# Editing a nanobody against a Streptomyces dehydratase

The starting design was a 120-residue nanobody, and its target was a 4a-hydroxytetrahydrobiopterin dehydratase from an unclassified Streptomyces, possibly just one domain of it. All structures and binding outcomes here were computed, not measured.

Target: MRQRPGWSGDTRELSRTVALPADRVQLLLTQVELAADDLGHRPRTQRTPDGVRFTVQTRSVQAVTPLDLDLADRIDDAVLAVGGGSAG

Starting design: EVQLVESGGGLVQAGGSLRLSCAASGFTISGKFTTWYRQAPGKEREWVAAILDDGNIIYADSVKGRFTISRDNSKNTVYLQMNSLKPEDTAVYYCNVVEEDEDGEYSFYWGQGTQVTVSS

Modelled complex:
């Protein structure tokens, strides 16, 4: 099973919580929207007190697929692009 | 109907300057998170400068000191002044506005882009 730093979960879903200053959260959401449009696949997004949490899953099979792993990688790239460090 | 239209792109020699405009219609840009993005061929779209909803301004490290974002609320227009241009600034530049509704849901608005080509 391939490890992805910052992501946790199981074969059914993966999530990552990103800590960011408020001024970077909107940039992150916009970058993730671009990646989601490109892939044709969207994460579930929840605002948290210190940032945002993303959850990836392919709903038709109720499991993590290669598309979700691609999306997780794109989310990781977006986090780097907005200057947010990993906090957790 | 919401629309963003970028203009002001073109061909310029390295060291030159361009001023981009993004005119909004169908909604008011005042108080909204507004960002200039760019996309070079074969690369992902990247942010370069933003005016936050509180009015604070941030720049990507690659353009800091060379680019200036501004907004004229009376003209419903945001600008990007680009100075000391380099060939690596060559890209299609996009205007983005993000709107949050009363329920906390986001709408993302994009223009069609304007081409900036910087020759050496």
């Amino acid at each position: 099973m391939r490890q992805r730093p910052g992501w946790s979960g199981d074969t059914r879903e993966l999530s990552r919580t990103v800590a960011l200053p408020a001024d970077r959260v909107q940039l992150l959401l916009t970058q993730v929207e671009l990646a989601a449009d490109d892939l044709g696949h969207r994460p579930r997004t929840q605002r948290t007190p210190d940032g945002v949490r993303f959850t990836v899953q392919t709903r038709s099979v109720q499991a993590v697929t290669p598309l979700d792993l691609d999306l997780a990688d794109r989310i990781d790239d977006a986090v780097l692009a907005v200057g947010g460090g990993s906090a957790g | 109907e919401v629309q963003l239209v970028e203009s002001g792109g073109g061909l310029v020699q390295a060291g030159g300057s361009l001023r981009l405009s993004c005119a909004a219609s169908g909604f008011t840009i005042s108080g909204k998170f507004t960002t200039w993005y760019r996309q070079a061929p074969g690369k992902e779209r990247e942010w370069v400068a933003a005016i936050l909803d509180d009015g604070n301004i941030i720049y990507a490290d690659s353009v800091k000191g060379r680019f200036t974002i501004s907004r004229d609320n009376s003209k419903n227009t945001v600008y990007l002044q680009m100075n000391s241009l380099k060939p690596e600034d060559t890209a299609v530049y996009y205007c983005n506005v993000v709107e949050e509704d009363e329920d906390g849901e986001y709408s993302f608005y994009w223009g069609q882009g304007t081409q900036v080509t910087v020759s050496s």

Numbering is sequential along each chain, not by an antibody scheme.

The nanobody sat along a target helix. Its F33 (CDR1) lay against target Q26 and L27, while L52 and I58 (CDR2) met target D23 and L27, respectively. In CDR3, F108 covered target L29, T30 and E33, and Y106 touched target L29 and hydrogen-bonded to target R47. Framework residues Y37, R45, W47 and W110 together covered target L27, T30 and L34. Binder W47 also hydrogen-bonded to the backbone of target A81, and binder E44 formed a salt bridge with target R74.

## 1. T35M

Binder T35, in CDR1, only grazed target L27. Compared with the starting design, T35M ranked far lower for predicted binding. No reliable pose emerged, perhaps because methionine was too long for the space.

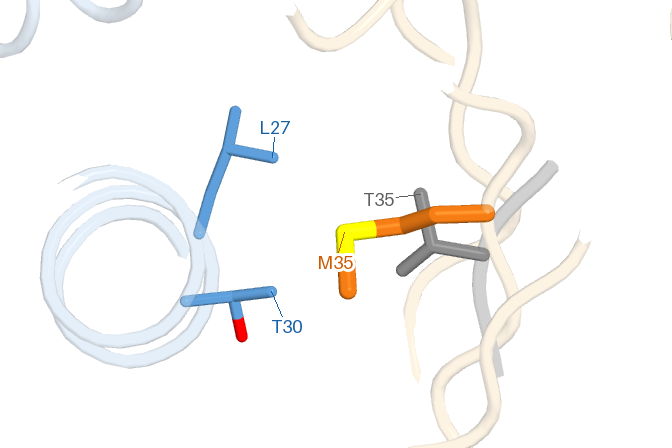
T35M near target L27 and T30, with the old side chain gray, the new one orange and target residues blue. In every panel, a dashed line is a polar contact in that particular model; a bond that most other predictions lack is treated as absent in the text.

## 2. N96S

Binder N96, at the base of CDR3, made slight contact with target T30. The computed verdict on N96S was strongly detrimental. The variant could not be placed with confidence, a loss that so faint a contact did not explain.

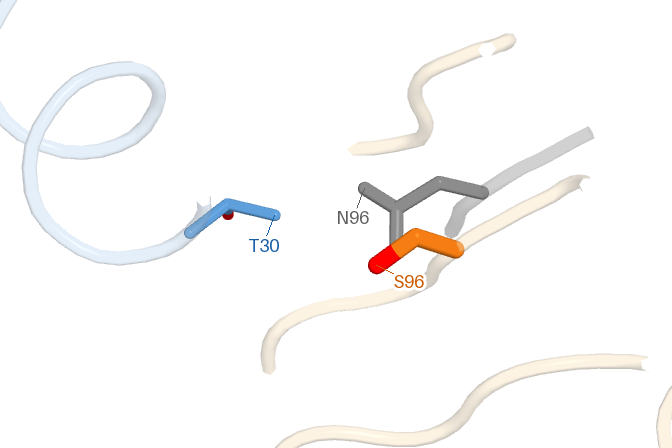
N96S near target T30.

## 3. A50V

Binder A50, in CDR2, brushed target L27. Predicted binding was badly impaired by A50V. The pose became uncertain, and valine's two extra methyl groups may have crowded the site.

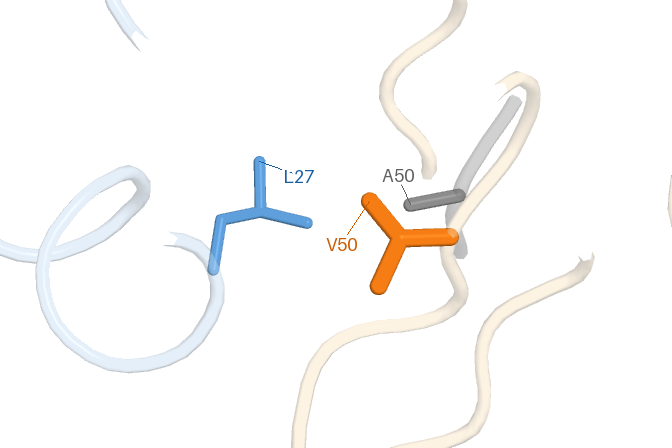
A50V near target L27.

## 4. T35S

This edit removed a methyl group from binder T35, at the fringe of target L27. In a word, the prediction for T35S was worse. No dependable pose was found. With methionine also disfavored, threonine's particular shape seemed to matter.

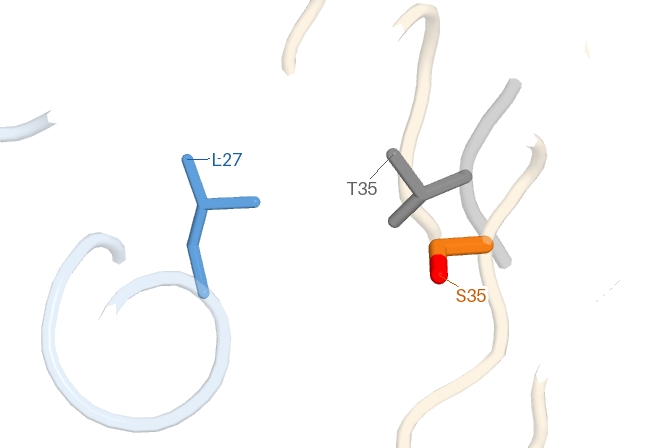
T35S near target L27.

## 5. F108R

Binder F108, in CDR3, rested on target L29, T30 and E33. With F108R, the target was expected to be held more tightly, and this became the best design so far.

Arginine still lay against target L29 and T30, but added hydrogen bonds to target Q26 and T30 and a salt bridge with target E33. Its aliphatic stem and charged tip probably suited this partly polar surface better than a ring. Elsewhere, binder Y106 gained a hydrogen bond to target Q26, the backbone of binder R45 bonded to target Q31, and binder I58 moved from target L27 to R24.

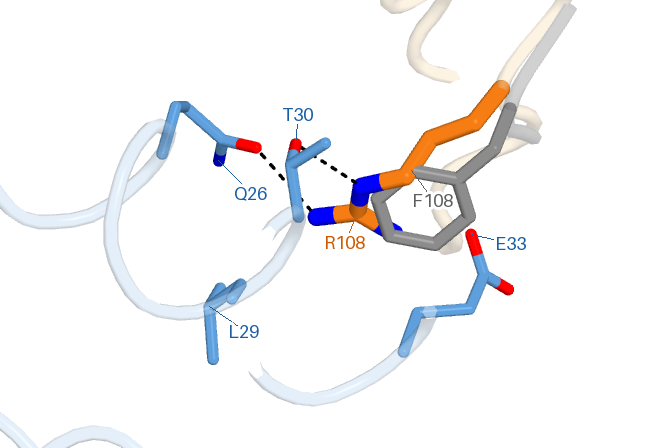
F108R with target Q26, L29, T30 and E33.

## 6. T35D

In the F108R design, binder T35 sat snugly against target L27. With T35D introduced, predicted affinity fell sharply. No trustworthy pose remained. A charge beside leucine was probably costly, and, like methionine and serine, aspartate lacked threonine's compact branching.

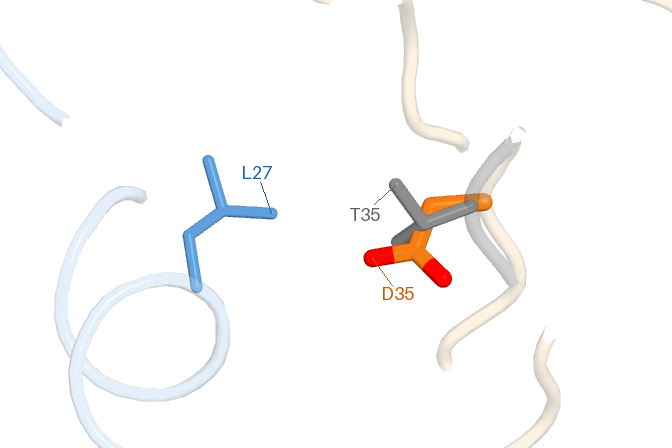
T35D laid onto the earlier design's pose, near target L27.

## 7. N96D

Binder N96, still only skimming target T30, was given a negative charge at nearly the same size. Against the best design so far, N96D ranked far lower for predicted binding. Its placement was unresolved. Since serine had also fared badly, the amide may have had a structural role that the target contacts did not reveal.

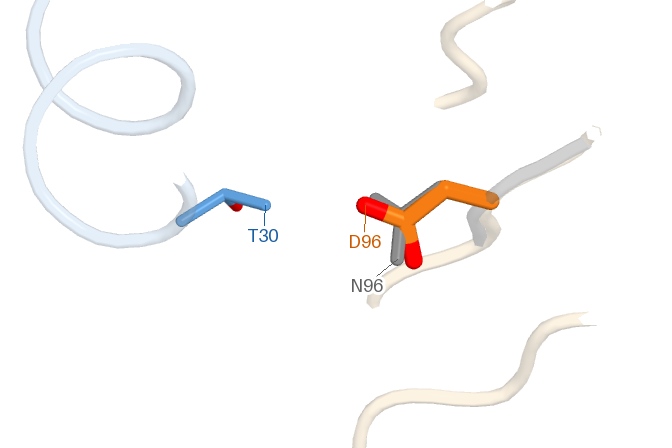
N96D laid onto the earlier design's pose, near target T30.

## 8. V98Y

Binder V98, in CDR3, lightly touched target Q26 and T30. V98Y was computed to be highly detrimental. It yielded no convincing pose, possibly because the ring could not fit between the loop and the helix.

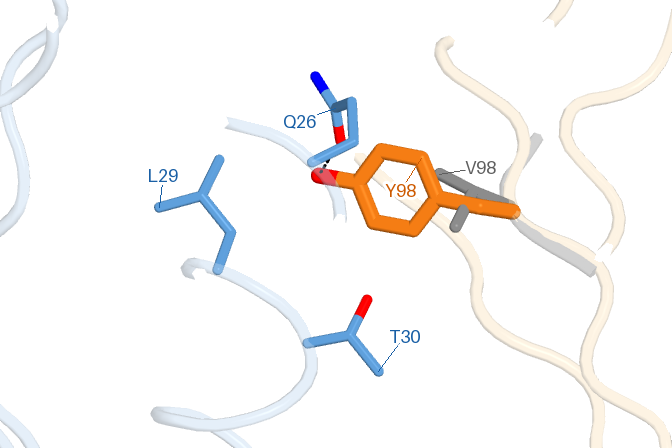
V98Y near target Q26, L29 and T30.

## 9. V98N

Here the same valine, bordering target Q26 and T30, became a small polar residue. Modelled binding was impaired by V98N.

Asparagine hydrogen-bonded to target T30, and binder Y37 and E44 gained packing on target L34 and R74, respectively. However, binder R108 lost its bond to target Q26, binder T35 left target L27, and binder W47 left target R24. The new bond apparently did not repay the disturbance.

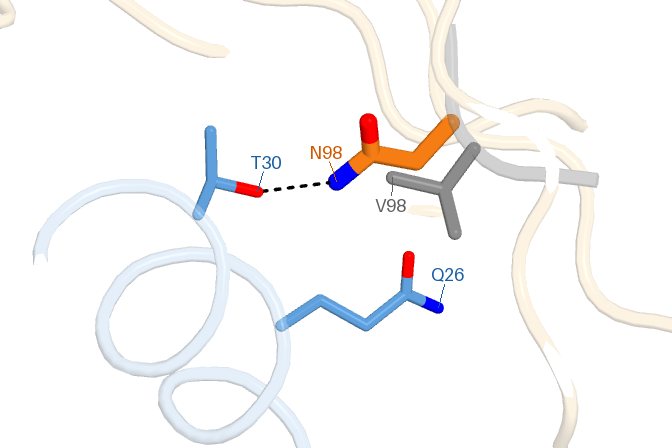
V98N with target Q26 and T30.

## 10. F33G

Binder F33, in CDR1, covered target Q26 and L27. The prediction for F33G came out much worse. The complex had no clear arrangement, probably because glycine removed the ring's whole packing surface and loosened the backbone.

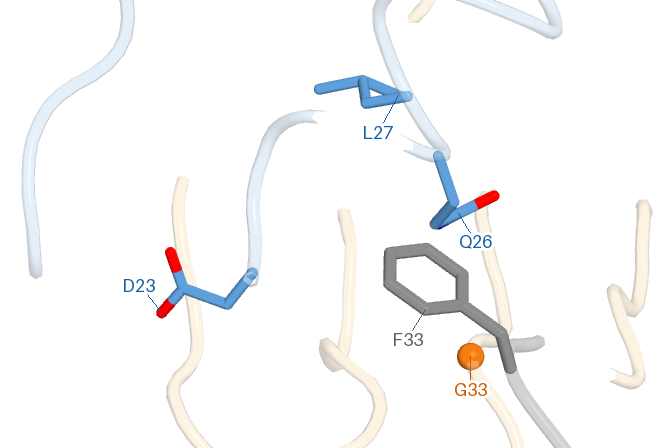
F33G near target D23, Q26 and L27.

## 11. L52V

Binder L52, in CDR2, leaned on target D23. L52V was predicted to grip the target more tightly, and it joined F108R in the best design so far.

Valine kept that contact, while binder I58 lost its packing on target R24. The contacts did not explain the gain, though a shorter, strand-favoring side chain may have fitted more comfortably.

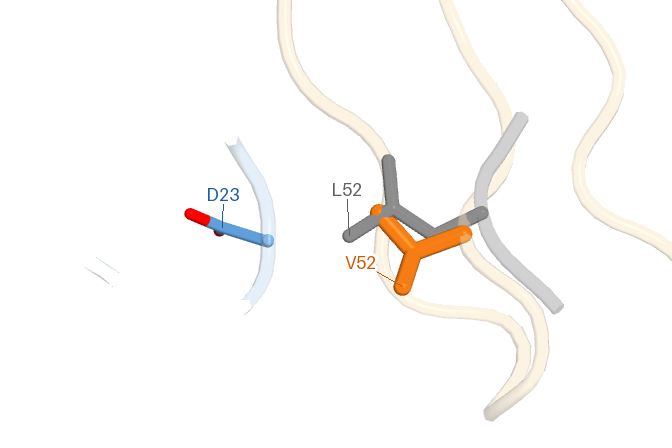
L52V with target D23.

## 12. V98N

Binder V98, marginally in contact with target Q26 and T30, was changed to asparagine again, now alongside L52V. Computed affinity dropped with V98N.

As before, asparagine bonded to target T30 and binder R108 lost its bond to target Q26. The repeated trade suggested that a polar group here interfered with the arginine.

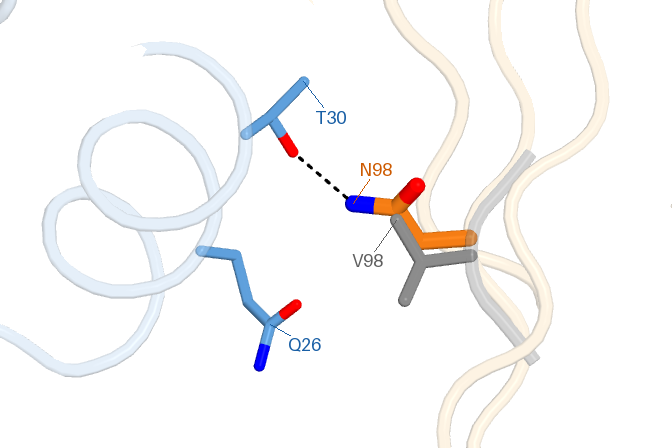
V98N with target Q26 and T30.

## 13. R108L

Binder R108 hydrogen-bonded to target Q26 and T30, lay on L29 and T30, and paired with E33. R108L ranked far below the best design so far for predicted binding.

Leucine touched target T30 and E33 but could make no polar bonds, and binder Y106 lost its bond to target Q26 and its packing on L29. Binder I57 and Y59 reached target G88, and binder I58 returned to target L27, hinting at a shifted pose.

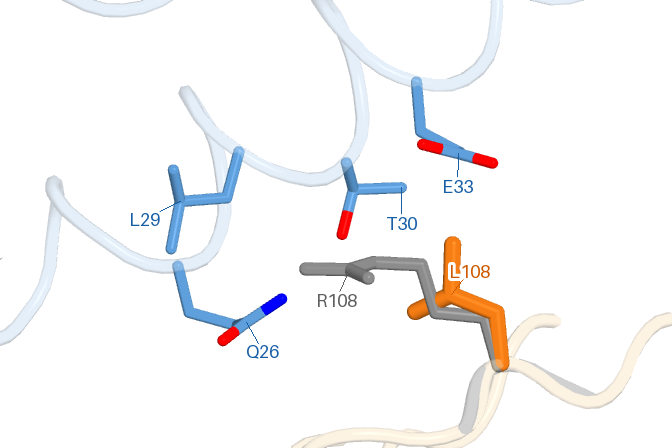
R108L with target Q26, L29, T30 and E33.

## 14. R108A

This edit cut binder R108, which spanned target Q26 to E33, down to a methyl group. The computed effect of R108A was detrimental.

Alanine made no lasting contact. Binder V98 settled against target Q26, but binder Y106 lost the same two interactions as with leucine, suggesting that arginine also supported its neighbor.

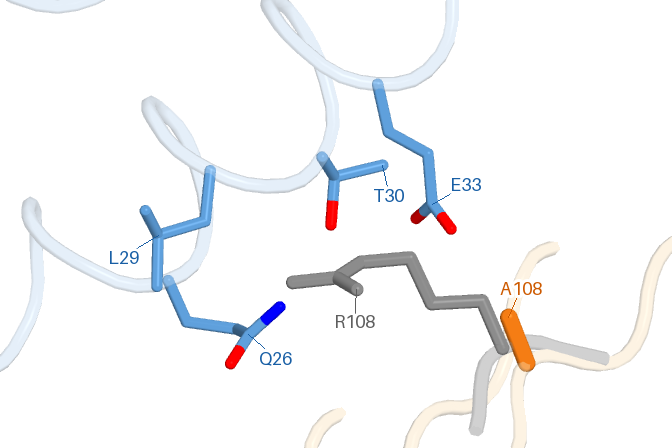
R108A near target Q26, L29, T30 and E33.

## 15. R108S

A small hydroxyl side chain replaced binder R108, the partner of target Q26, L29, T30 and E33. R108S weakened predicted binding.

Serine hardly reached target E33. Binder V98 again met target Q26, while binder Y106 lost its hold on both Q26 and L29. Arginine had outranked phenylalanine, leucine, alanine and serine, probably by combining reach, charge and hydrogen bonding.

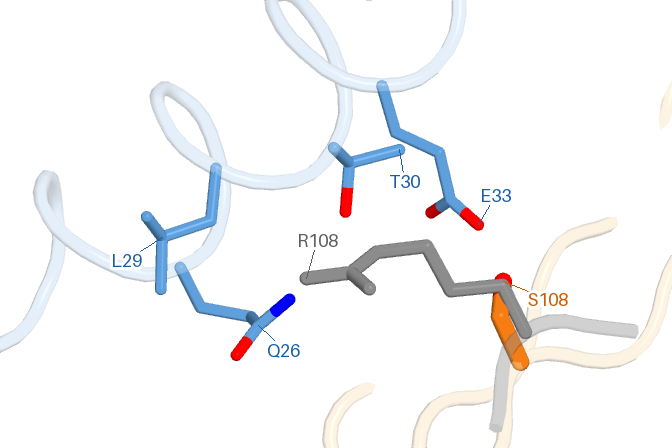
R108S near target Q26, L29, T30 and E33.

## 16. D54N

Binder D54, in CDR2, had no persistent contact with the target. The prediction for D54N was, in a word, better, and it was carried forward with F108R and L52V.

Asparagine hydrogen-bonded to target D23. The swap probably removed repulsion between two carboxylates while supplying a donor of almost the same size.

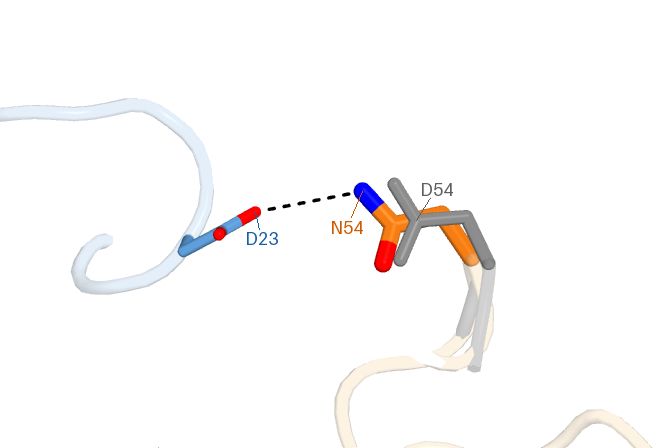
D54N with target D23.

## 17. Y106R

Binder Y106, in CDR3, hydrogen-bonded to target Q26 and rested on Q26 and L29. With Y106R, the target was expected to be held more weakly.

The new arginine bonded to target Q26 and T30, touched L29 and paired with E33. Binder E100 gained a bond to target Q26 and a salt bridge with target R47, and binder F33 reached target D23. Yet binder R108 lost its bond to target Q26 and its packing on L29, and binder N54 lost its bond to target D23. The two arginines seemed to compete for the same partners.

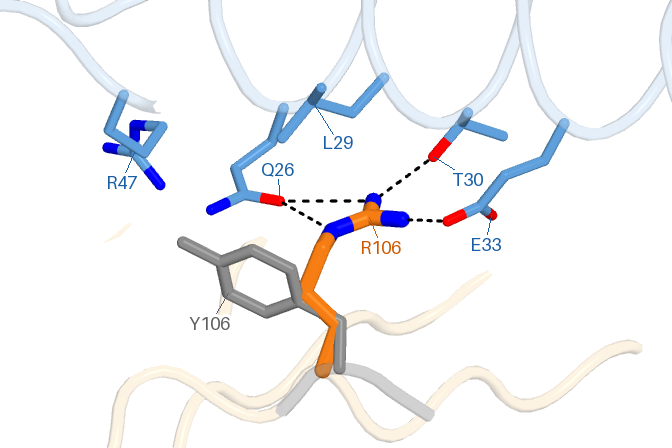
Y106R with target Q26, L29, T30, E33 and R47.

## 18. F33R

Binder F33, whose ring lay over target Q26 and L27, became arginine. Predicted affinity plunged with F33R. No credible pose was obtained. Together with the glycine result, this suggested a need for a broad hydrophobic face, which a long charged chain could not supply.

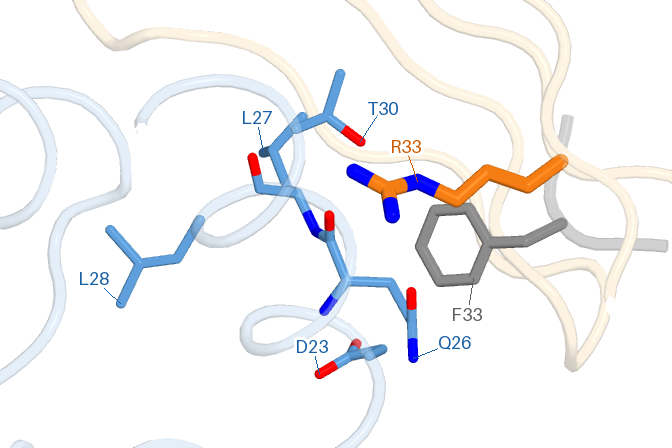
F33R near target D23, Q26, L27, L28 and T30.

## 19. I57T

Binder I57, in CDR2, made no regular contact with the target. Measured against the best design so far by prediction alone, I57T ranked lower for binding.

The backbones of binder T57 and Y59 bonded to those of target G88 and S86, respectively. Binder Y59 also touched target G88, and binder D61 bonded to the backbone of target G85. Meanwhile, binder N54 and N56 lost their bonds to target D23, and binder W47 left target R24. The glycine-rich, presumably flexible tail seemed a poor substitute for the helix.

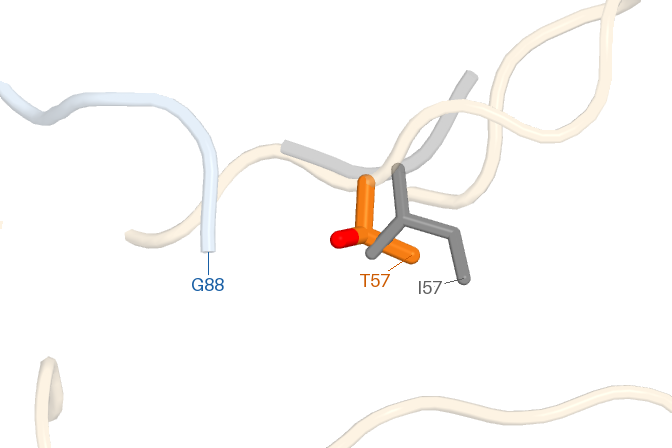
I57T with target G88.

## The final design

The best design overall was L52V+D54N+F108R. Its predicted binding ranked far above that of the starting design, and its interface was modelled with confidence.

Final design: EVQLVESGGGLVQAGGSLRLSCAASGFTISGKFTTWYRQAPGKEREWVAAIVDNGNIIYADSVKGRFTISRDNSKNTVYLQMNSLKPEDTAVYYCNVVEEDEDGEYSRYWGQGTQVTVSS

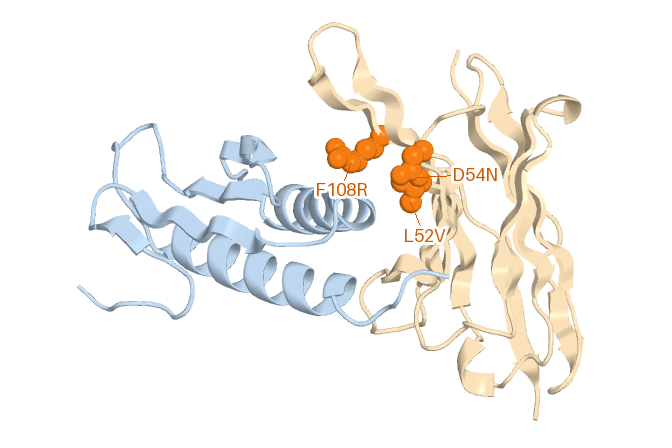
The final complex, with the target pale blue, the binder pale orange and the side chains that differ from the start as orange spheres.

## What this target wants from a binder

The predictions favored a binder that followed the target helix from D23 to L34. At target D23, they favored neutral hydrogen-bond donors, binder N54 and N56, with a compact V52 alongside. Around target L27, they favored an aromatic at binder position 33, threonine at 35 and alanine at 50. Across target Q26, L29, T30 and E33, they favored a long, positive donor at binder position 108, supported by Y106, with V98 and N96 left unchanged.

Binder framework residues Y37, E44, R45, W47 and W110 completed the interface, though none was tested by an edit.

The predictions disfavored an acid facing target D23, charges beside target L27, extra bulk at binder positions 35, 50 and 98, and a second arginine at 106. They also argued against new bonds, whether to the helix or to the target's tail, that came at the expense of the existing ones to target D23 and Q26.